# A Minibinder Against the mRNA Interferase MazF

The target is the mRNA interferase MazF from endosymbiont DhMRE of *Dentiscutata heterogama*.

Target sequence: MASGEVKKGEVYLYWIGRKEARGSEIKKIRPGVVVFTDNLNKWNYRFIVAPITKRTKTFLDFEVPVIVNNKEGLAILDQIKTVDKSRLIKKLGKLTEKEMLMIREKIDLVFD

Starting binder, 74 residues: QRSPEDERLFRRLARIMRLRGQNPYAEDPDDPYVPLTPEQVAAQNARAEAQYVRAMADPEAFLDRWWRGEEDAP

Modelled complex:
């Protein structure tokens, strides 16, 4: 579980779950980039995270090329999710300013 | 608490999330419902738990295998 302050632009290994009708969660573990942080009165943090896929050829306007630990991937901005800090496993690094600017540009284009 | 810039960013992210049926203020179900038999659920849970244990024990080694496709479902 990550223990430090989580900042926009940081890349984490994190888990997500899928609920079944019986209440079980099936976990998926993947890298993702924090695109927003928010402080809630009762909790330290909830975050909006964009998953990173290992696919390198982009076909969609909401996909942004990124490099994580010298590996090429895509940040998938239409699959963003709010996650609790307890789902973050390990900080892997952070995106460059250029990568974050590209992400912001794609987010801005959603309304045009 | 939020700057005007952060408020605008949040509103755009929230719009994306709502168009995808996601809740920007709280955790939501992560994936769409997939009908599974109890045996398939048990198998997926066992696989997922093994992956979680490996990722907690050595996150960087897990990421390397993940990038190579070695953690993908069969």
């Amino acid at each position: 579980m990550a223990s430090g302050e989580v900042k926009k632009g940081e890349v984490y290994l994190y888990w997500i779950g899928r609920k079944e009708a019986r209440g079980s969660e099936i976990k998926k573990i993947r890298p993702g980039v924090v695109v927003f942080t928010d402080n809630l009165n009762k909790w330290n943090y909830r975050f909006i995270v964009a998953p990173i896929t290992k696919r390198t050829k982009t076909f969609l306007d909401f996909e942004v090329p990124v490099i994580v630990n010298n590996k090429e991937g895509l940040a998938i901005l239409d699959q963003i999710k709010t996650v609790d800090k307890s789902r973050l496993i390990k900080k892997l690094g952070k995106l460059t300013e250029k990568e974050m600017l590209m992400i912001r540009e794609k987010i801005d284009l959603v309304f045009d | 608490q939020r700057s005007p810039e952060d408020e605008r960013l949040f509103r755009r992210l929230a719009r994306i999330m709502r168009l995808r049926g996601q809740n920007p203020y709280a955790e939501d179900p992560d994936d769409p419902y997939v009908p599974l038999t109890p045996e398939q659920v048990a198998a997926q849970n066992a696989r997922a738990e093994a992956q979680y244990v490996r990722a907690m024990a050595d996150p960087e080694a897990f990421l390397d295998r993940w990038w190579r496709g070695e953690e993908d479902a069969p």

Structures and outcomes alike were computed here; no binding was measured.

## Helices 2 and 3

Trial 1 made the edit W67Y on the binder's helix 3. The interaction made by the W67Y variant was predicted to keep the strength of the working design, which stayed unchanged. W67 had lain against the target's P31, I52, K54, V68, K71 and E72, with a side-chain hydrogen bond to the backbone of E72. Y67 kept that bond and the contacts with K54, K71 and E72, but lost the rest. Tyrosine is also aromatic and able to hydrogen bond, which may be why the smaller ring sufficed.

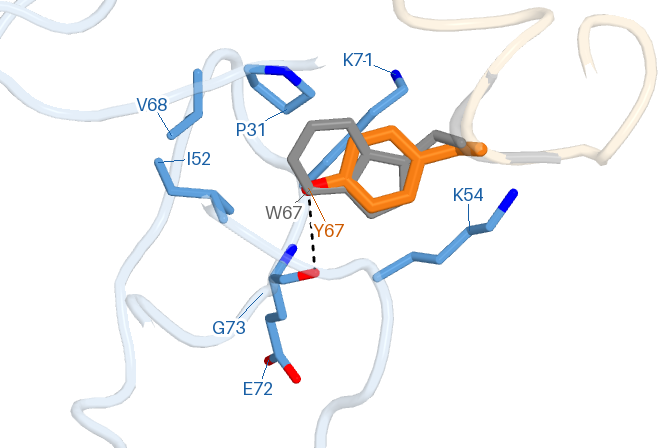
Close-up of W67Y with the target's P31, I52, K54, V68, K71, E72 and G73; the old side chain is gray, the new one orange and the target's residues blue. Dashes in these pictures mark polar contacts in a single prediction; a bond that most other predictions lack is treated as absent in the text.

Trial 2 joined two edits, V34P in a binder loop and A55E on helix 2. According to the structural model, V34P/A55E decreased predicted binding to the target, and neither edit was kept. V34 had made only slight contact with the target's R18, while A55 sat against the target's I29. The variant's placement on the target was too uncertain to compare contacts. One possible reason is that A55E put a charge where a small nonpolar side chain had met an isoleucine, but the trial does not separate it from V34P.

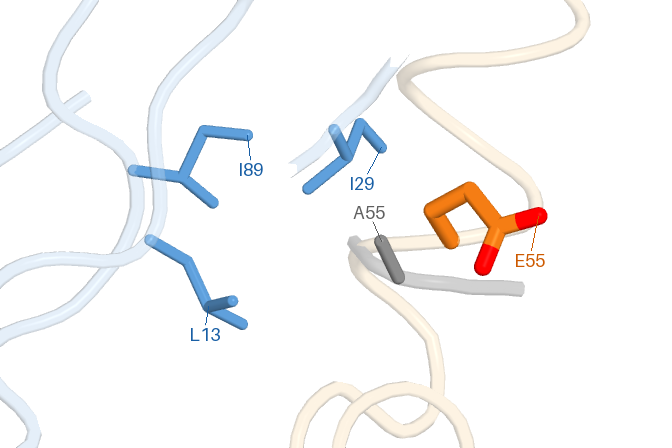
Close-up of A55E with the target's L13, I29 and I89.

Trial 3 joined Y52M on helix 2 with L63Y on helix 3. Y52M/L63Y binding outlook: likely positive, by prediction, and both edits were carried into the working design. M52 kept the contact with the target's W15 and exchanged I29 for I89. Y63 held on to P31, N69 and L92, added V68 and K71, and formed a side-chain hydrogen bond to the backbone of V68. Nearby, W66 and W67 gave up some contacts. The larger, partly polar tyrosine plausibly helped, though Y52M may have contributed as much.

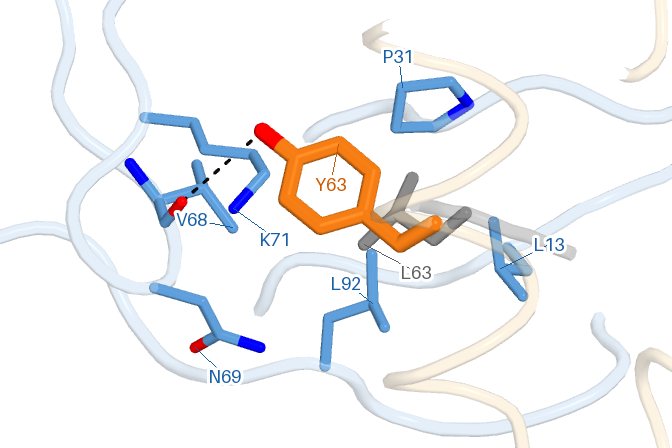
Close-up of L63Y with the target's L13, P31, V68, N69, K71 and L92.

## The long loop and the N-terminus

Trial 4 made the edit E27P in the loop after helix 1. With E27P in place, the binder was predicted to underperform the working design, so E27 stayed. E27 had formed salt bridges with the target's K19 and R87, touched V83 and D84, and hydrogen bonded through its side chain to the backbone of D84. P27 kept only the contact with V83. Proline carries no charge, so the loss of both salt bridges is a likely reason.

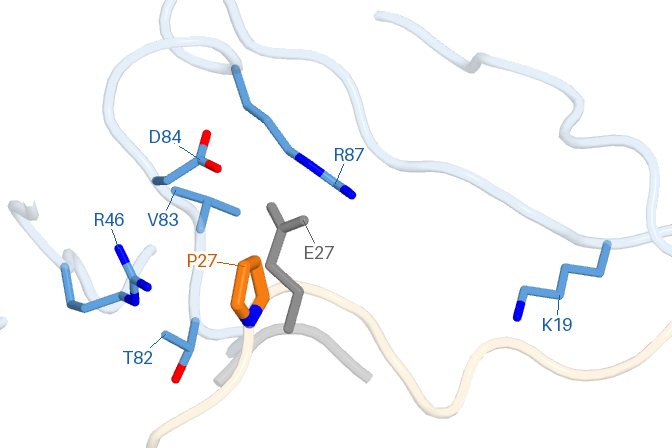
Close-up of E27P with the target's K19, R46, T82, V83, D84 and R87.

Trial 5 joined Y25N and Y33E, both in the same loop. The interaction made by the Y25N/Y33E variant was predicted to gain strength over the working design, and both edits were carried forward. Y25 and Y33 had only brushed the target's R46 and R18. N25 made a backbone hydrogen bond to R46, E33 had no lasting contact, and the binder's Q44 settled against the target's K27. These modest changes do not fully explain the gain. An acidic residue near basic R18 may have been favorable, but the pair was not separated.

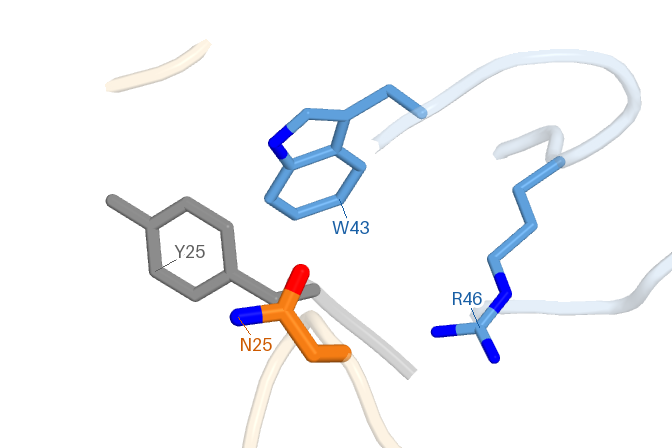
Close-up of Y25N with the target's W43 and R46.

Trial 6 made the edit Q1K at the binder's first residue. According to the structural model, Q1K left predicted binding to the target unaffected, and Q1 was retained. Q1 had made only a light contact with the target's L40, and K1 made none that lasted. Elsewhere, the binder's D30 gained a contact with the target's I16. With so little interface at this end of the chain, the added positive charge probably had little to act on.

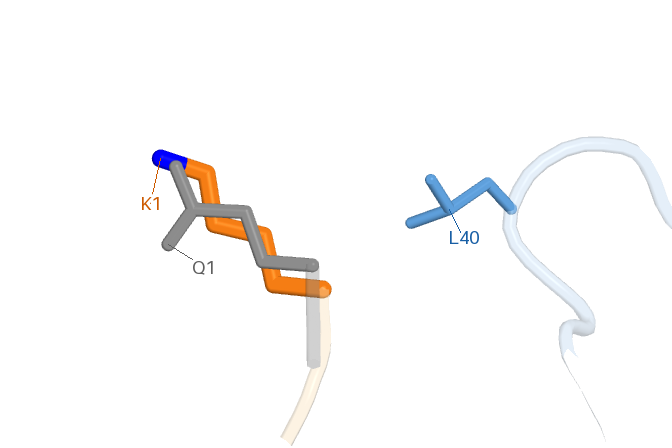
Close-up of Q1K with the target's L40.

## Helix 3, helix 1 and the loop between helices

Trial 7 joined D31E in the loop with Y63F on helix 3. D31E/Y63F binding outlook: likely negative, by prediction, and the working design kept D31 and Y63. F63 still lay against the target's P31, V68, K71 and L92, but lost N69 and the hydrogen bond to the backbone of V68. D31 had only grazed the target's K27, and E31 lost even that. W67 also lost its hydrogen bond to the backbone of E72 while gaining other contacts. Phenylalanine lacks tyrosine's hydroxyl, which may account for part of the loss; D31E remains a possible contributor.

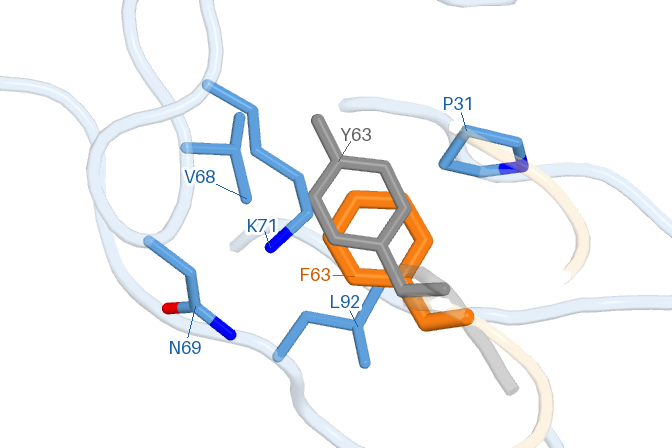
Close-up of Y63F with the target's P31, V68, N69, K71 and L92.

Trial 8 joined L9V on helix 1 with D28E in the loop. With L9V/D28E in place, the binder was predicted to match the working design, and neither edit was adopted. V9 kept the contact with the target's F36 but lost R104 and I107, as might be expected of a smaller side chain. E28, like D28, made only light contacts. Meanwhile, the binder's D30 gained a salt bridge with the target's K81, and R15 let go of F111. Such gains and losses may have roughly cancelled.

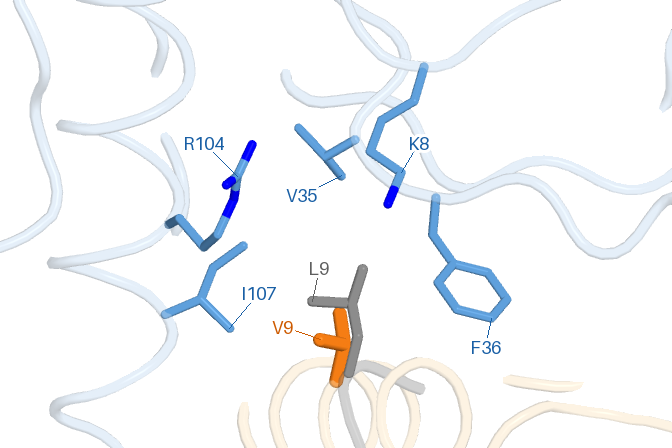
Close-up of L9V with the target's K8, V35, F36, R104 and I107.

Trial 9 joined A26L in the loop with P59D at helix 3. The interaction made by the A26L/P59D variant was predicted to lose a great deal of strength against the working design, which kept A26 and P59. A26 had lightly touched the target's T82, and P59 had rested against K90. The model gave no dependable placement for the variant, so its contacts cannot explain the drop. Nor does charge offer an easy answer, since an aspartate could in principle suit a lysine.

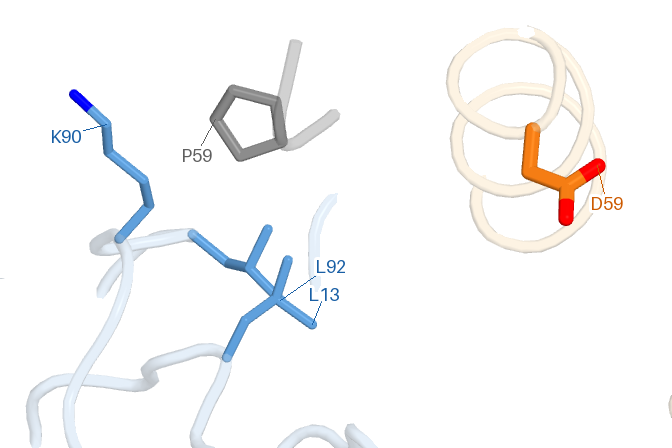
Close-up of P59D, with the variant laid onto the earlier design's pose, and the target's L13, K90 and L92.

Trial 10 made the edit F62G on helix 3. According to the structural model, F62G greatly decreased predicted binding to the target, and F62 was kept. F62 had lain against the target's L13 and I29, two aliphatic residues. Glycine has no side chain to fill that place, and the variant could not be positioned reliably. The loss of this aromatic, nonpolar contact is the likely reason, and here no second edit clouds the inference.

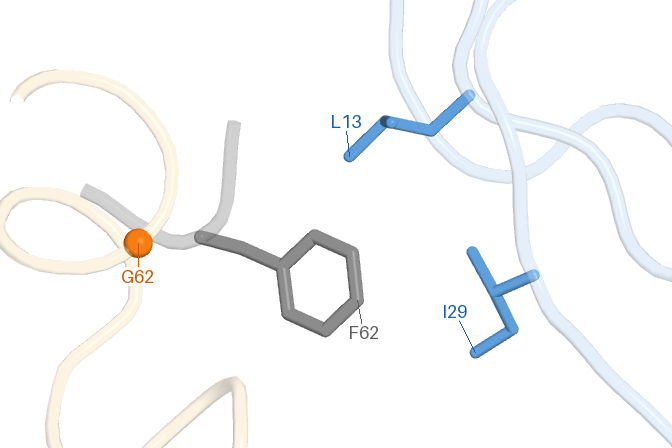
Close-up of F62G, with the variant laid onto the earlier design's pose, and the target's L13 and I29.

## The loop again, and the face of helix 1

Trial 11 made the edit D28S in the loop. D28S binding outlook: likely positive, by prediction, and S28 entered the working design. D28 had made only light contacts with the target's K81 and T82. S28 lay against K81 and made two kinds of hydrogen bond to the backbone of T82, one from its own backbone and one from its side chain. Some contacts of R15, E27 and Q44 disappeared. A small, uncharged polar side chain seems to have suited this spot.

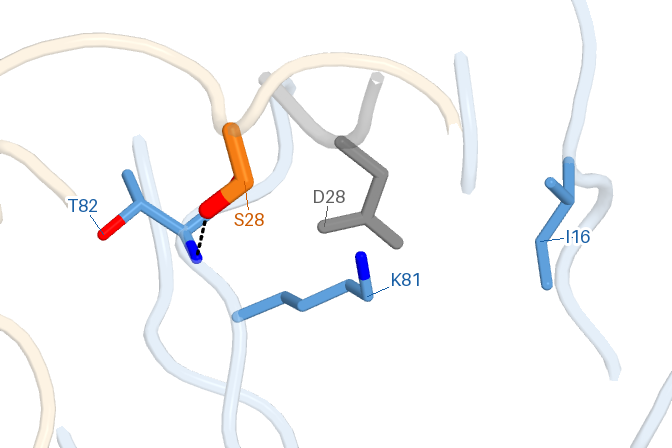
Close-up of D28S with the target's I16, K81 and T82.

Trial 12 joined L13I on helix 1 with W67M on helix 3. With L13I/W67M in place, the binder was predicted to match the working design, which kept L13 and W67. I13 retained the target's F36, I48, I80 and I107 and lost only V35. M67 touched K54 and K71 but gave up the hydrogen bond to the backbone of E72. The binder's R12 and D64 lost salt bridges, while D30 gained one with K27. Isoleucine is as nonpolar as leucine and similar in size, which may explain how most of the contact survived.

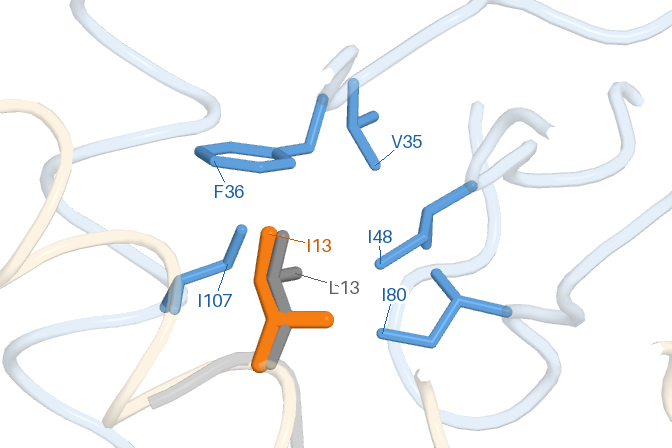
Close-up of L13I with the target's V35, F36, I48, I80 and I107.

Trial 13 joined E5I and L13F, both on helix 1. The interaction made by the E5I/L13F variant was predicted to lose much of its strength against the working design, and neither edit was kept. F13 still met the target's V35, F36, I48 and I107 but not I80, and the whole binder shifted. R2 came away from F36, D6 lost its salt bridge with K8, and L9 lost R104. I5 made no lasting contact where E5 had lightly touched R104. Phenylalanine may be too bulky for this spot, although E5I also removed a negative charge near an arginine.

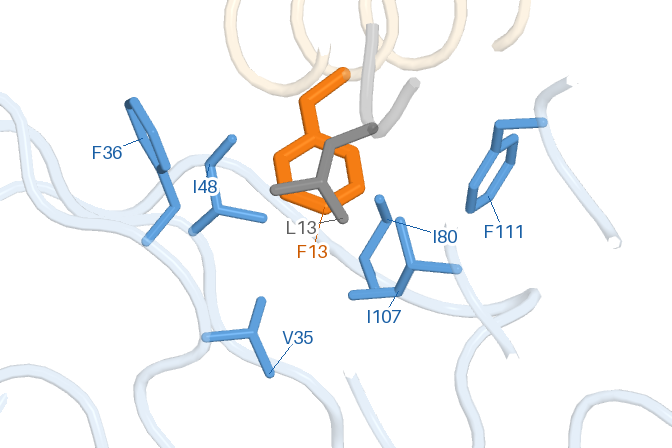
Close-up of L13F with the target's V35, F36, I48, I80, I107 and F111.

Trial 14 joined R12G on helix 1 with A26E in the loop. According to the structural model, R12G/A26E increased predicted binding to the target, and both edits were carried forward. R12 had formed a salt bridge with the target's D108, touched I107, and hydrogen bonded through its side chain to the backbones of D108 and V110. G12 merely grazed I107 and F111, and E26 only T82. Elsewhere, D30 gained a salt bridge with K27 and E5 a backbone hydrogen bond to R104. The contacts do not clearly explain why giving up so much at position 12 went with a gain.

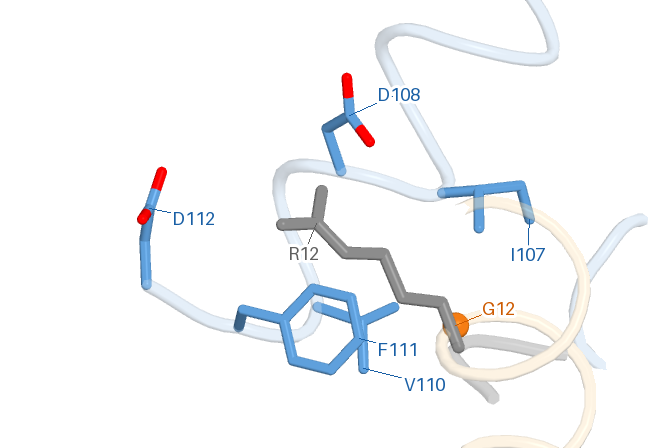
Close-up of R12G with the target's I107, D108, V110, F111 and D112.

## Helices 2 and 3, the loop and the N-terminus

Trial 15 joined Q44L on helix 2 with E60L on helix 3. Q44L/E60L binding outlook: likely neutral, by prediction, and the working design kept Q44 and E60. L44 moved from the target's K27 to I26, and L60 gained firmer contact with N69 and L92. Against that, E27 lost its salt bridge with K19 and D31 its salt bridge with K81, while D30 traded K27 for R87. The added nonpolar contact may have been offset by the weakened charge pairing.

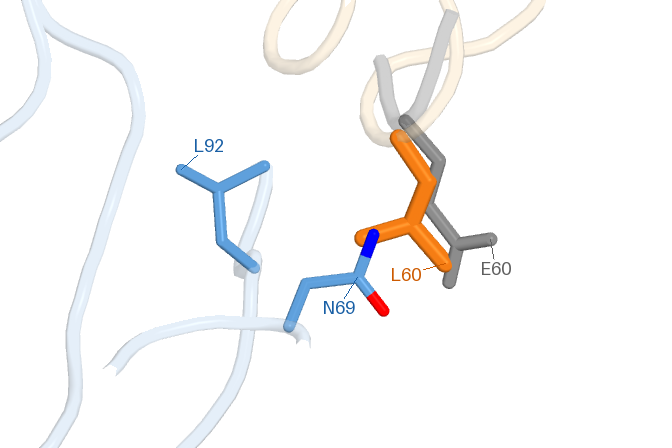
Close-up of E60L with the target's N69 and L92.

Trial 16 joined E27D in the loop with Q51E on helix 2. With E27D/Q51E in place, the binder was predicted to fall far short of the working design, and neither edit was adopted. D27 formed a salt bridge with the target's R46 but lost those with K19 and R87, along with the contact with V83 and the hydrogen bond to the backbone of D84. E51 touched I29 only lightly, and N45 lost its hydrogen bond to the backbone of I26. Aspartate has the same charge as glutamate but is shorter, which may explain the lost partners; Q51E could also have contributed.

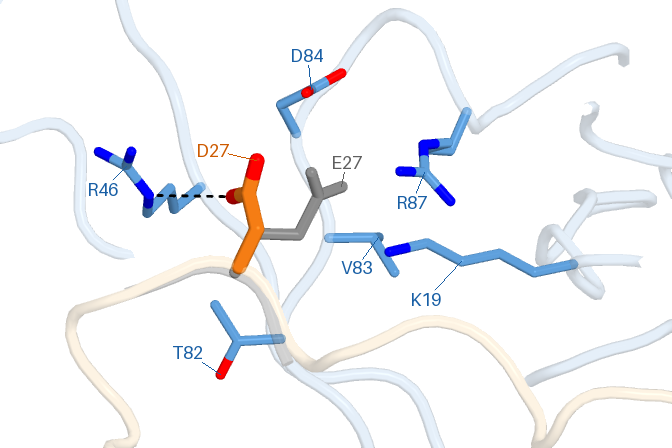
Close-up of E27D with the target's K19, R46, T82, V83, D84 and R87.

Trial 17 joined R2E near the N-terminus with Q51V on helix 2. The interaction made by the R2E/Q51V variant was predicted to lose much of its strength against the working design, which kept R2 and Q51. R2 had formed a salt bridge with the target's D38 and lain against F36. E2 lost both and left two negative charges near each other. V51 gained contact with I29, but R20 lost its hydrogen bond to the backbone of D78. The reversed charge at position 2 is a plausible cause, not an isolated one.

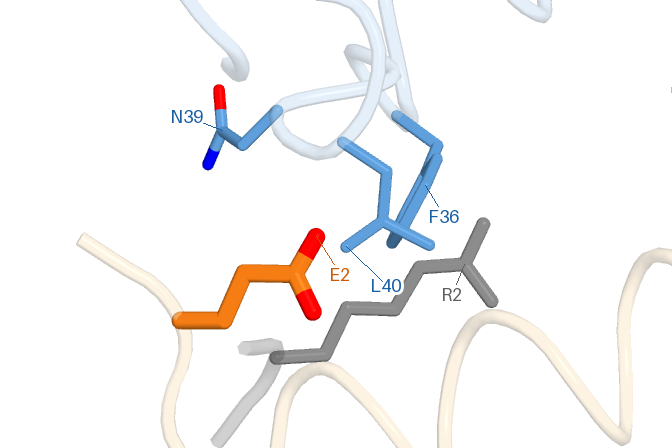
Close-up of R2E, with the old binder laid onto the new pose, and the target's F36, N39 and L40.

## The final design

The best design overall was the one reached in trial 14, predicted to bind far more strongly than the start. It carries R12G, Y25N, A26E, D28S, Y33E, Y52M and L63Y.

Final binder: QRSPEDERLFRGLARIMRLRGQNPNEESPDDPEVPLTPEQVAAQNARAEAQMVRAMADPEAFYDRWWRGEEDAP

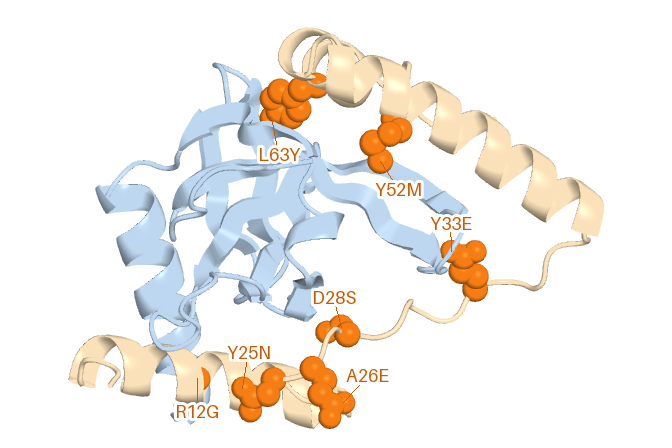
The whole final complex, with the target pale blue, the binder pale orange and the side chains that differ from the start shown as orange spheres.

## What this target wants from a binder

The predictions favor a nonpolar face on helix 1. In the final model, L9, F10, L13, I16 and M17 covered a patch that includes the target's F36, I48, I80 and I107. Position 13 appeared to accept leucine or isoleucine but not phenylalanine, though both edits there were tested with partners. Position 9 seemed to tolerate valine. Position 12 did not need its arginine, even with an aspartate in reach.

Around this patch, charge should complement the target. R2 paired with D38, and reversing its charge coincided with a large predicted loss. In the loop, E27 paired with K19 and R87; proline alone did worse, and aspartate did far worse alongside another edit, so both the charge and the length of glutamate appear to matter. Nearby, D30, D31 and E33 met the target's K27 and K81. Position 28 favored a small polar serine, the clearest gain from a single edit.

Helix 3 calls for aromatic side chains. F62 against L13 and I29 had the best-supported role, since glycine alone brought a large predicted loss. Position 63 favored tyrosine over leucine and phenylalanine, although each comparison included a second edit. Position 67 was more forgiving: tyrosine alone, or methionine alongside L13I, held the predicted strength.

The predictions advise against emptying position 62, adding bulk at position 13, or placing negative charge beside D38. The losses with V34P/A55E and A26L/P59D also urge caution at those positions, without showing which edit was responsible. Finally, more contact is not always better: extra leucines at positions 44 and 60 brought no predicted gain, while losing the many contacts of R12 accompanied one.